Client: The target is a DUF4176 domain-containing protein from an unclassified Bifidobacterium.

Target sequence: MFRTDEWLPIGSVVHVEDTNRLLMIAGAMQRDEATGKLWDYMGYPYPEGSTDPLKGVLFNKSGVDGVYSIGYLPAEGLNYLQMLKENEPEYLKAKEQAGSGADSVPADDGDEPAGDGGEA

Starting nanobody, numbered sequentially along the chain: QVQLVESGGGLVQAGGSLRLSCTASGRTSSIVVMAWFRQAPGKERDRVSAISRSGGTTWYHDSVKGRFTISRDNAKNTVYLQMNSLKPEDTAVYYCAAISASSGFIKSLKFYWGQGTQVTVSS

Computed backbone of the complex, before any changes:
Amino acid sequence: MFRTDEWLPIGSVVHVEDTNRLLMIAGAMQRDEATGKLWDYMGYPYPEGSTDPLKGVLFNKSGVDGVYSIGYLPAEGLNYLQMLKENEPEYLKAKEQAGSGADSVPADDGDEPAGDGGEA
Amino acid sequence: QVQLVESGGGLVQAGGSLRLSCTASGRTSSIVVMAWFRQAPGKERDRVSAISRSGGTTWYHDSVKGRFTISRDNAKNTVYLQMNSLKPEDTAVYYCAAISASSGFIKSLKFYWGQGTQVTVSS
């Protein structure tokens, strides 16, 4: 049984507060490159899916107000959810730090000249 | 890490065609999307088209839909933009972008940009 405060499987169909479309979860632990902020999930509109390879909807577990379908969950899917759970303390720490401002990590990428985690 | 080289820009009359090419080199295995952007003088840089690594998902701005076609050759790490039925409003510097994803549990996208290639469409 999956609760909205636990990690939902990739492929789950949910509703998120203040949105007008159902979303299919397509990713977890996502960084928004424009702001540096971390989000629990990325999803695509149901039923079309990804019609734009660069545009997904970012949202947090706390925004999920309905679960309509649970993604396919073979052993590989369960292993992925376990990986998320194991890394959640480090993720939550990074998420808190990212929420305190423009969270650039210039020293973590050996080639980054002083910018954020991505680009000029 | 990733370097992008664009080619194929130039001057063309309205109704004409151009084919832009963009080749990626360096650490290309992490690239998940290739895209074309354009920027006209005094305007913001707009996304024109994008294509996933598999080629299974393509996207076009409404203003170019039906006239422009994005494609890729994964063996050459090259993306193409075939631009047909060109209009004066297509005049801009066209930038190639490569978008890579991190391999860690926090998924981060990094954009790499080319220098741009000028496309000028005369009436």
């Amino acid at each position: 049984m999956f609760r909205t405060d636990e990690w939902l499987p990739i492929g789950s169909v949910v509703h998120v507060e203040d949105t007008n479309r159902l979303l299919m979860i397509a990713g977890a632990m996502q960084r928004d490159e424009a702001t540096g902020k971390l989000w629990d999930y990325m999803g695509y509109p149901y039923p079309e899916g990804s019609t734009d390879p660069l545009k997904g909807v970012l949202f947090n577990k706390s925004g999920v107000d309905g679960v309509y379908s649970i993604g396919y969950l073979p052993a590989e899917g369960l292993n992925y959810l376990q990986m998320l759970k194991e890394n959640e303390p480090e993720y939550l720490k990074a998420k808190e730090q990212a929420g305190s401002g423009a969270d650039s990590v210039p020293a973590d990428d050996g080639d980054e000249p002083a910018g954020d985690g991505g680009e000029a | 890490q990733v370097q992008l080289v664009e080619s194929g820009g130039g001057l063309v009359q309205a109704g004409g065609s151009l084919r832009l090419s963009c080749t990626a080199s360096g650490r290309t295995s992490s690239i998940v999307v290739m895209a074309w952007f354009r920027q006209a003088p005094g305007k913001e840089r707009d996304r024109v088209s994008a294509i996933s690594r598999s080629g299974g998902t393509t996207w076009y701005h409404d203003s170019v839909k039906g006239r422009f076609t994005i494609s890729r050759d994964n063996a050459k790490n090259t993306v193409y933009l075939q631009m047909n039925s060109l209009k004066p409003e297509d005049t801009a510097v066209y930038y190639c972008a490569a978008i890579s994803a991190s391999s860690g549990f926090i998924k981060s996208l990094k954009f790499y940009w080319g220098q741009g290639t000028q496309v000028t469409v005369s009436s």

Consultant: All structures and changes in binding discussed here are computed predictions, not measurements.

Client: Are T58Y, F105L and F111L together likely to make the binder stickier toward the target?

Consultant: No, likely far less sticky. In the parent sequence, F105 in CDR3 nestles among target M29, M83, N87, E90 and Y91, while T58 only grazes target T51 and F111 has no stable partner. The variant cannot be placed reliably. Losing the F105 ring is a plausible cause, but the three substitutions are not separated.

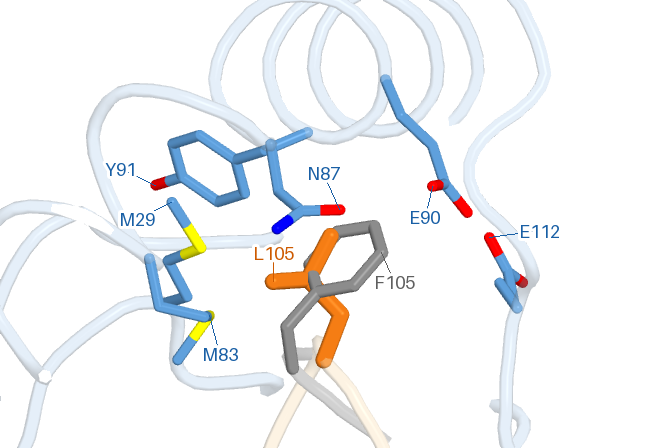
Binder F105L, with the old side chain gray and the new one orange, near target M29, M83, N87, E90 and Y91 in blue. Each close-up shows one of several predicted models, with close polar atoms joined by dashes; the text counts only contacts that most of the models share.

Client: Were the binder to carry R53T, how would it fare relative to the parent sequence?

Consultant: Likely on par. The binder shifts, but neither side chain at this CDR2 position makes lasting contact with the target, which may be why the charge is dispensable. The substitution is not kept.

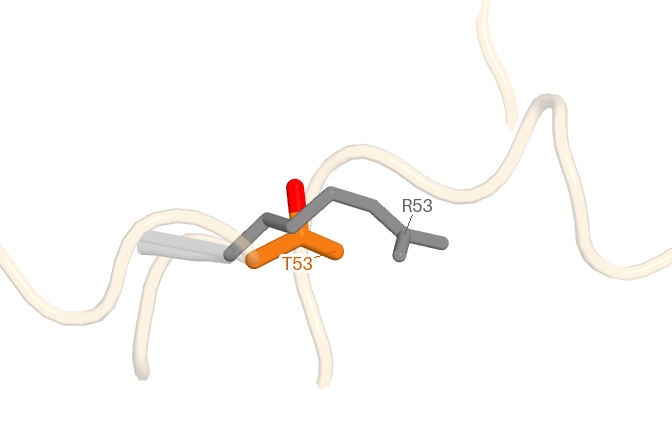
Binder R53T, with no target residue close enough to be drawn.

Client: What is the net effect of I51M on binding?

Consultant: No net effect is predicted, so the parent sequence stands. Although the binder repositions, isoleucine and methionine both merely brush target P53, so this hydrophobic exchange probably has little to act on.

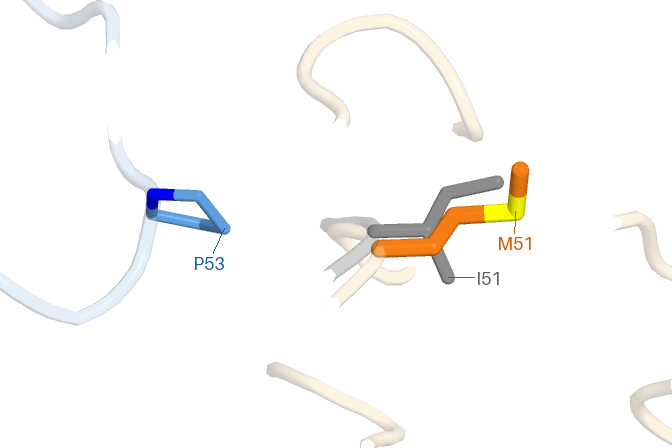
Binder I51M beside target P53.

Client: Is F105Y likely to make the binder stickier?

Consultant: No, likely less sticky. Tyrosine keeps the packing against target M29, M83, N87 and Y91, and hydrogen-bonds to E90 where phenylalanine simply rests against it. The binding geometry also changes. The new bond may not repay the cost of pulling a hydroxyl out of water and fitting it into this site.

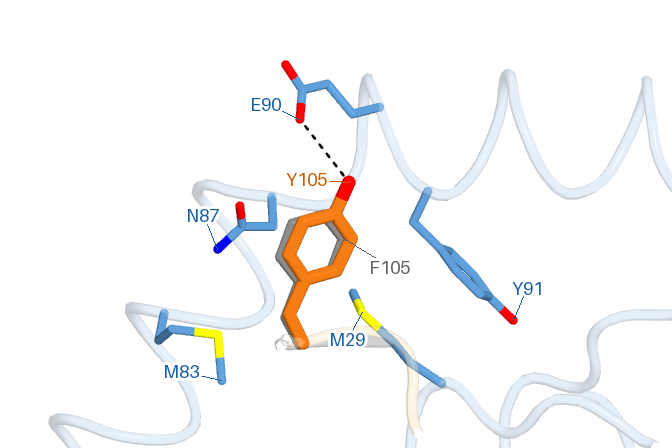
Binder F105Y among target M29, M83, N87, E90 and Y91.

Client: How would a binder carrying K107E fare against the parent sequence?

Consultant: Likely far worse. Binder K107 pairs its backbone with those of target M29 and R31 through hydrogen bonds, whereas the variant has no dependable binding arrangement. Glutamate has the same backbone groups, so I suspect its negative charge is unwelcome on this acidic target.

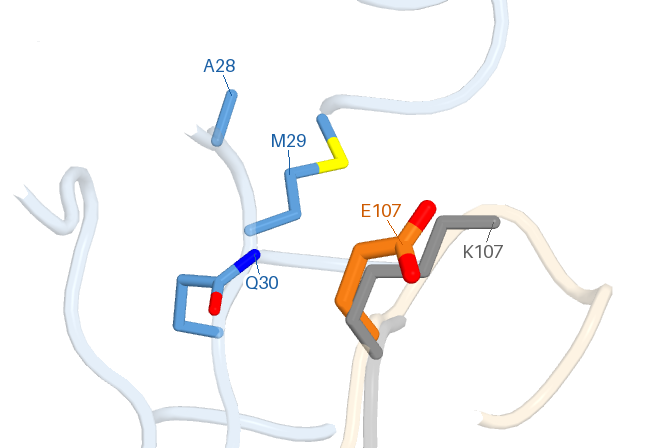
Binder K107E next to target A28, M29 and Q30.

Client: What is the net effect of W59R?

Consultant: A large predicted loss. W59 in CDR2 both lies against target D52 and hydrogen-bonds to it. Arginine could in principle pair with aspartate, yet no credible complex emerges. The broad, rigid indole probably supplies a fit that a flexible charged chain cannot.

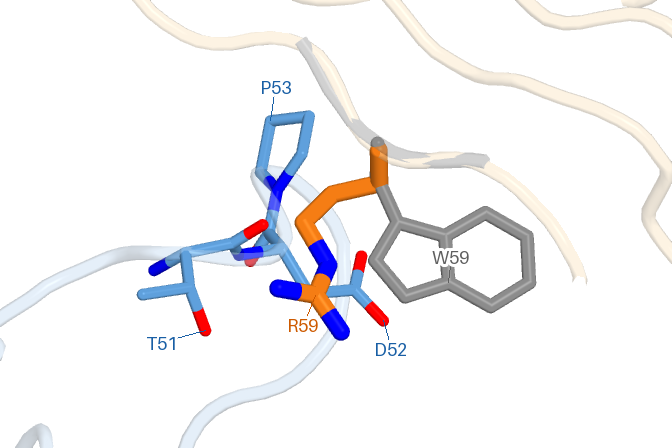
Binder W59R, overlaid on the parent's pose, with target T51, D52 and P53.

Client: Is S52F likely to give a stickier binder?

Consultant: No, likely much less sticky. The small binder serine sits at the edge of contact with target P53, and with phenylalanine the binder's placement becomes uncertain. There may be no room for a ring so near that target loop.

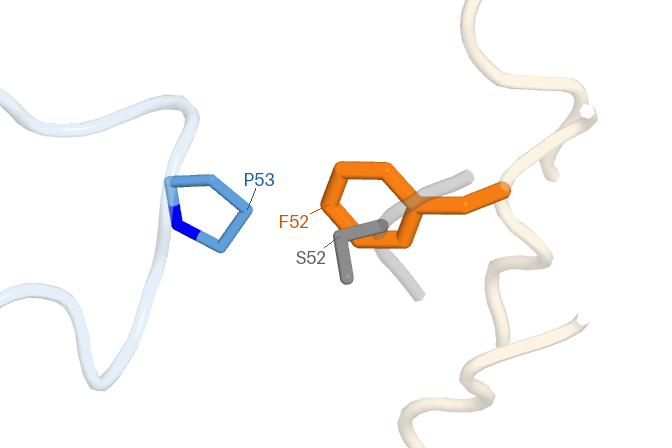
Binder S52F beside target P53.

Client: Were the binder to carry F105L, L109Y and F111I, how would it fare?

Consultant: Likely worse than the parent sequence. The variant gives up the F105 ring that sits against target M29 and the helix bearing Y91. Binder L109 only skims target E33 beforehand, and F111 has no regular contact. With no trustworthy structure for the variant, I cannot divide the loss among the substitutions.

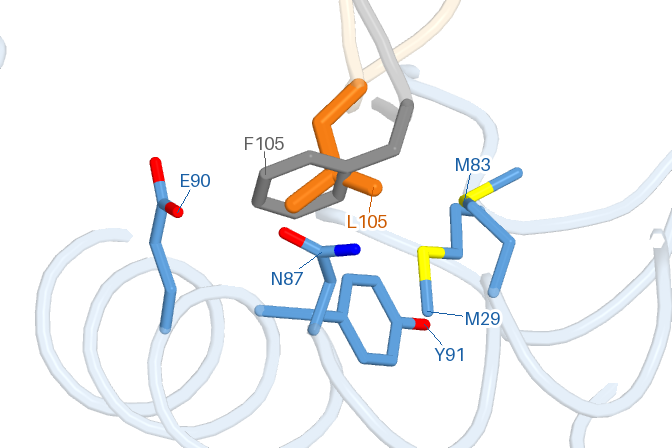
Binder F105L among target M29, M83, N87, E90 and Y91.

Client: What does I106M do to binding overall?

Consultant: A large net loss is expected. Binder I106 presses against target L38 and Y91, and the methionine variant finds no well-defined position. Both side chains are hydrophobic, which suggests that isoleucine's compact, branched shape matters. The parent sequence is still the starting one.

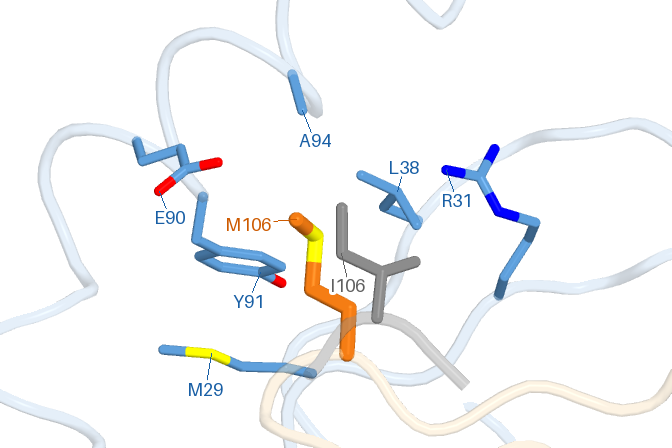
Binder I106M near target M29, R31, L38 and Y91.

Client: Is K107R likely to make the binder stickier?

Consultant: Yes, likely stickier. The binder adjusts its position, retains the backbone hydrogen bonds with target M29 and R31, and adds packing against Q30. Arginine preserves the positive charge that glutamate reverses, and its broad guanidinium group may offer extra contact surface. K107R enters the parent sequence.

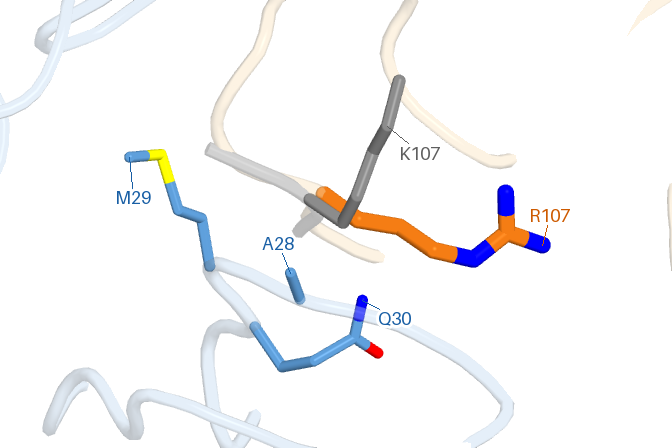
Binder K107R next to target A28, M29 and Q30.

Client: How would G104R fare relative to that parent sequence?

Consultant: Likely far worse, so glycine stays. Binder G104 has only glancing contact with target D116, and despite that nearby acid, the arginine variant has no reliable placement. Glycine may allow a backbone shape or close approach that positions the following CDR3 residues.

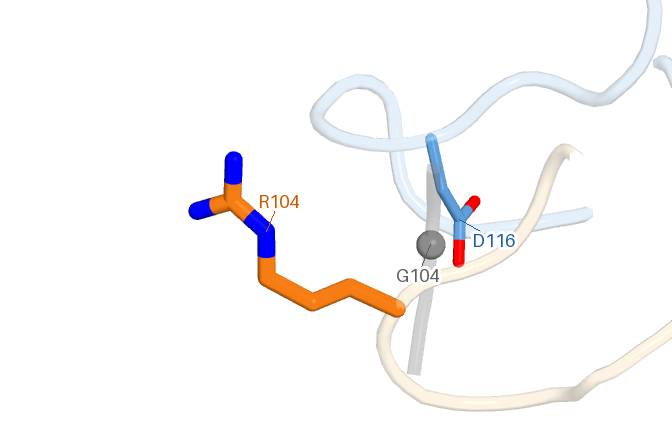
Binder G104R near target D116.

Client: What is the net effect of altering the parent sequence with F111Y?

Consultant: A predicted net gain. In the current parent, F111 leans on target E33, while tyrosine only brushes target L54. The binder resettles, and its L109 backbone gains a hydrogen bond to E33. The benefit may therefore be indirect, arising from how the loop sits. F111Y is carried forward with K107R.

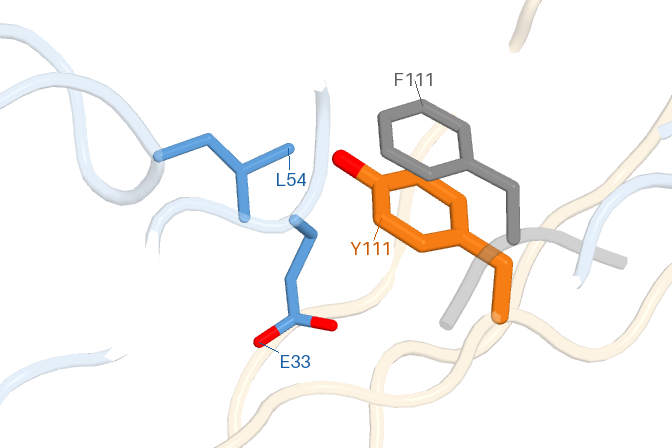
Binder F111Y with target E33 and L54.

Client: Is L109F likely to increase stickiness?

Consultant: No, it likely lowers it sharply. Binder L109 packs against target E33 as well as making that backbone hydrogen bond. Phenylalanine loses both interactions and only grazes Q30, R31 and E33. The binder shifts so that its A50 meets target L54, apparently too little compensation. The ring may displace the loop, and leucine is retained.

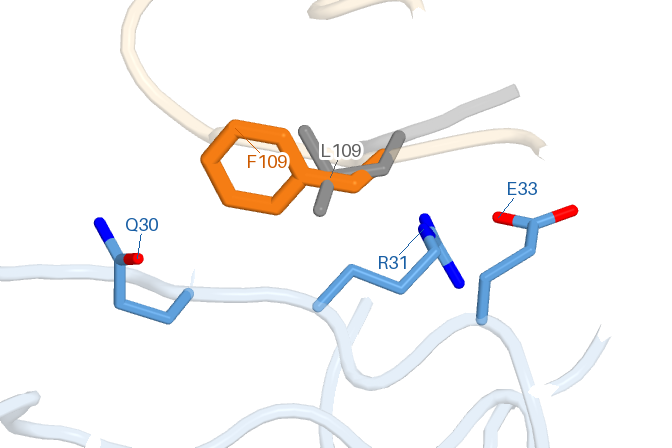
Binder L109F near target Q30, R31 and E33.

Client: How would the binder fare with A50P, I99P and F105W?

Consultant: Likely far worse than the parent sequence. All three positions touch the target: A50 at P53, I99 at L54, and F105 at the site around M29 and Y91. The variant's contacts cannot be assigned with confidence. Prolines could distort the backbone and tryptophan could be too bulky, but neither explanation is isolated.

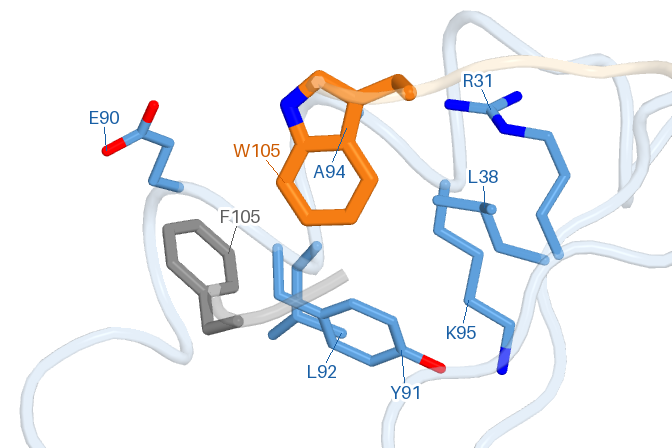
Binder F105W, overlaid on the parent's pose, near target R31, L38, E90, Y91 and A94.

Client: What is the net effect of combining I31T, I51M and R53T?

Consultant: A net gain in predicted binding, and all three join the parent sequence. Their own contacts do not explain it: binder positions 31 and 53 still lack stable partners, and 51 still just skims target P53. Elsewhere, framework W113 gains packing against target E112. I51M and R53T each look neutral in the starting sequence, but I31T never appears alone, so no single substitution earns the credit.

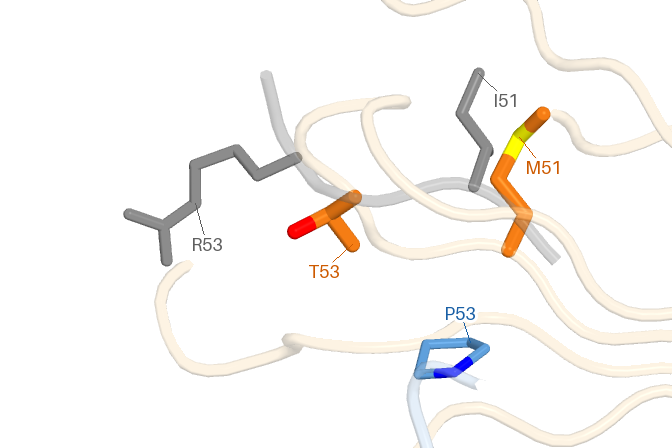
Binder I51M and R53T with target P53.

Client: Are F105Q, I106V and L109I likely to make the binder stickier?

Consultant: No, likely far less sticky, and they are not kept. Glutamine removes the ring facing target M29, M83 and Y91, valine shortens the side chain against L38 and Y91, and isoleucine moves a branch point beside E33. No convincing bound arrangement results, and any of these changes could contribute.

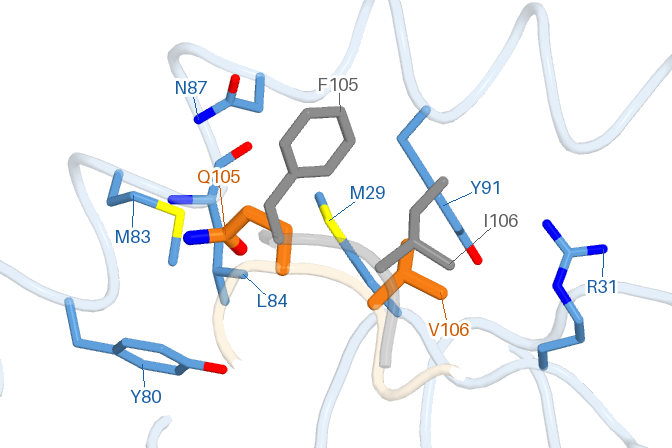
Binder F105Q and I106V, overlaid on the parent's pose, near target M29, R31, M83, N87 and Y91.

Client: Which design comes out best overall?

Consultant: The one carrying I31T, I51M, R53T, K107R and F111Y. It is predicted to bind far better than the starting nanobody, and its interface is modelled with confidence.

Its sequence: QVQLVESGGGLVQAGGSLRLSCTASGRTSSTVVMAWFRQAPGKERDRVSAMSTSGGTTWYHDSVKGRFTISRDNAKNTVYLQMNSLKPEDTAVYYCAAISASSGFIRSLKYYWGQGTQVTVSS

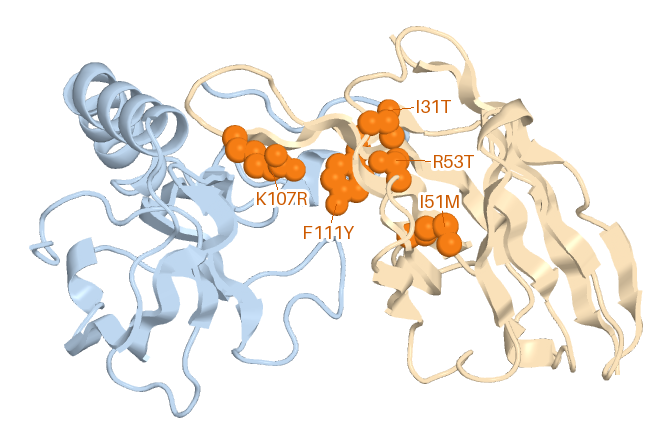
The whole final complex, with the target pale blue, the binder pale orange and side chains that differ from the start as orange spheres.

Client: What does this target want from a binder?

Consultant: The predictions favor a closely fitted CDR3. That means phenylalanine at 105 against target M29 and the helix spanning M83 to Y91, and isoleucine at 106 against L38 and Y91. Arginine suits 107, resting on target Q30 while its backbone pairs with M29 and R31. Binder S108 hydrogen-bonds to target R31, and leucine at 109 holds E33, perhaps helped by tyrosine at 111. Framework W113 adds contact with target E112 and P113.

They also favor keeping the patch around the target loop from S50 to L54. There, binder R47 forms a salt bridge with D52, W59 supplies a ring and a hydrogen bond to the same residue, and V33, A50, T57 and I99 provide compact packing surfaces.

The predictions argue against bulk at binder positions 52 and 104, arginine at 59, an added hydroxyl at 105, methionine at 106, a negative charge at 107 and a ring at 109. They favor preserving the shapes of the central hydrophobic side chains and seeking gains through conservative or peripheral substitutions around them.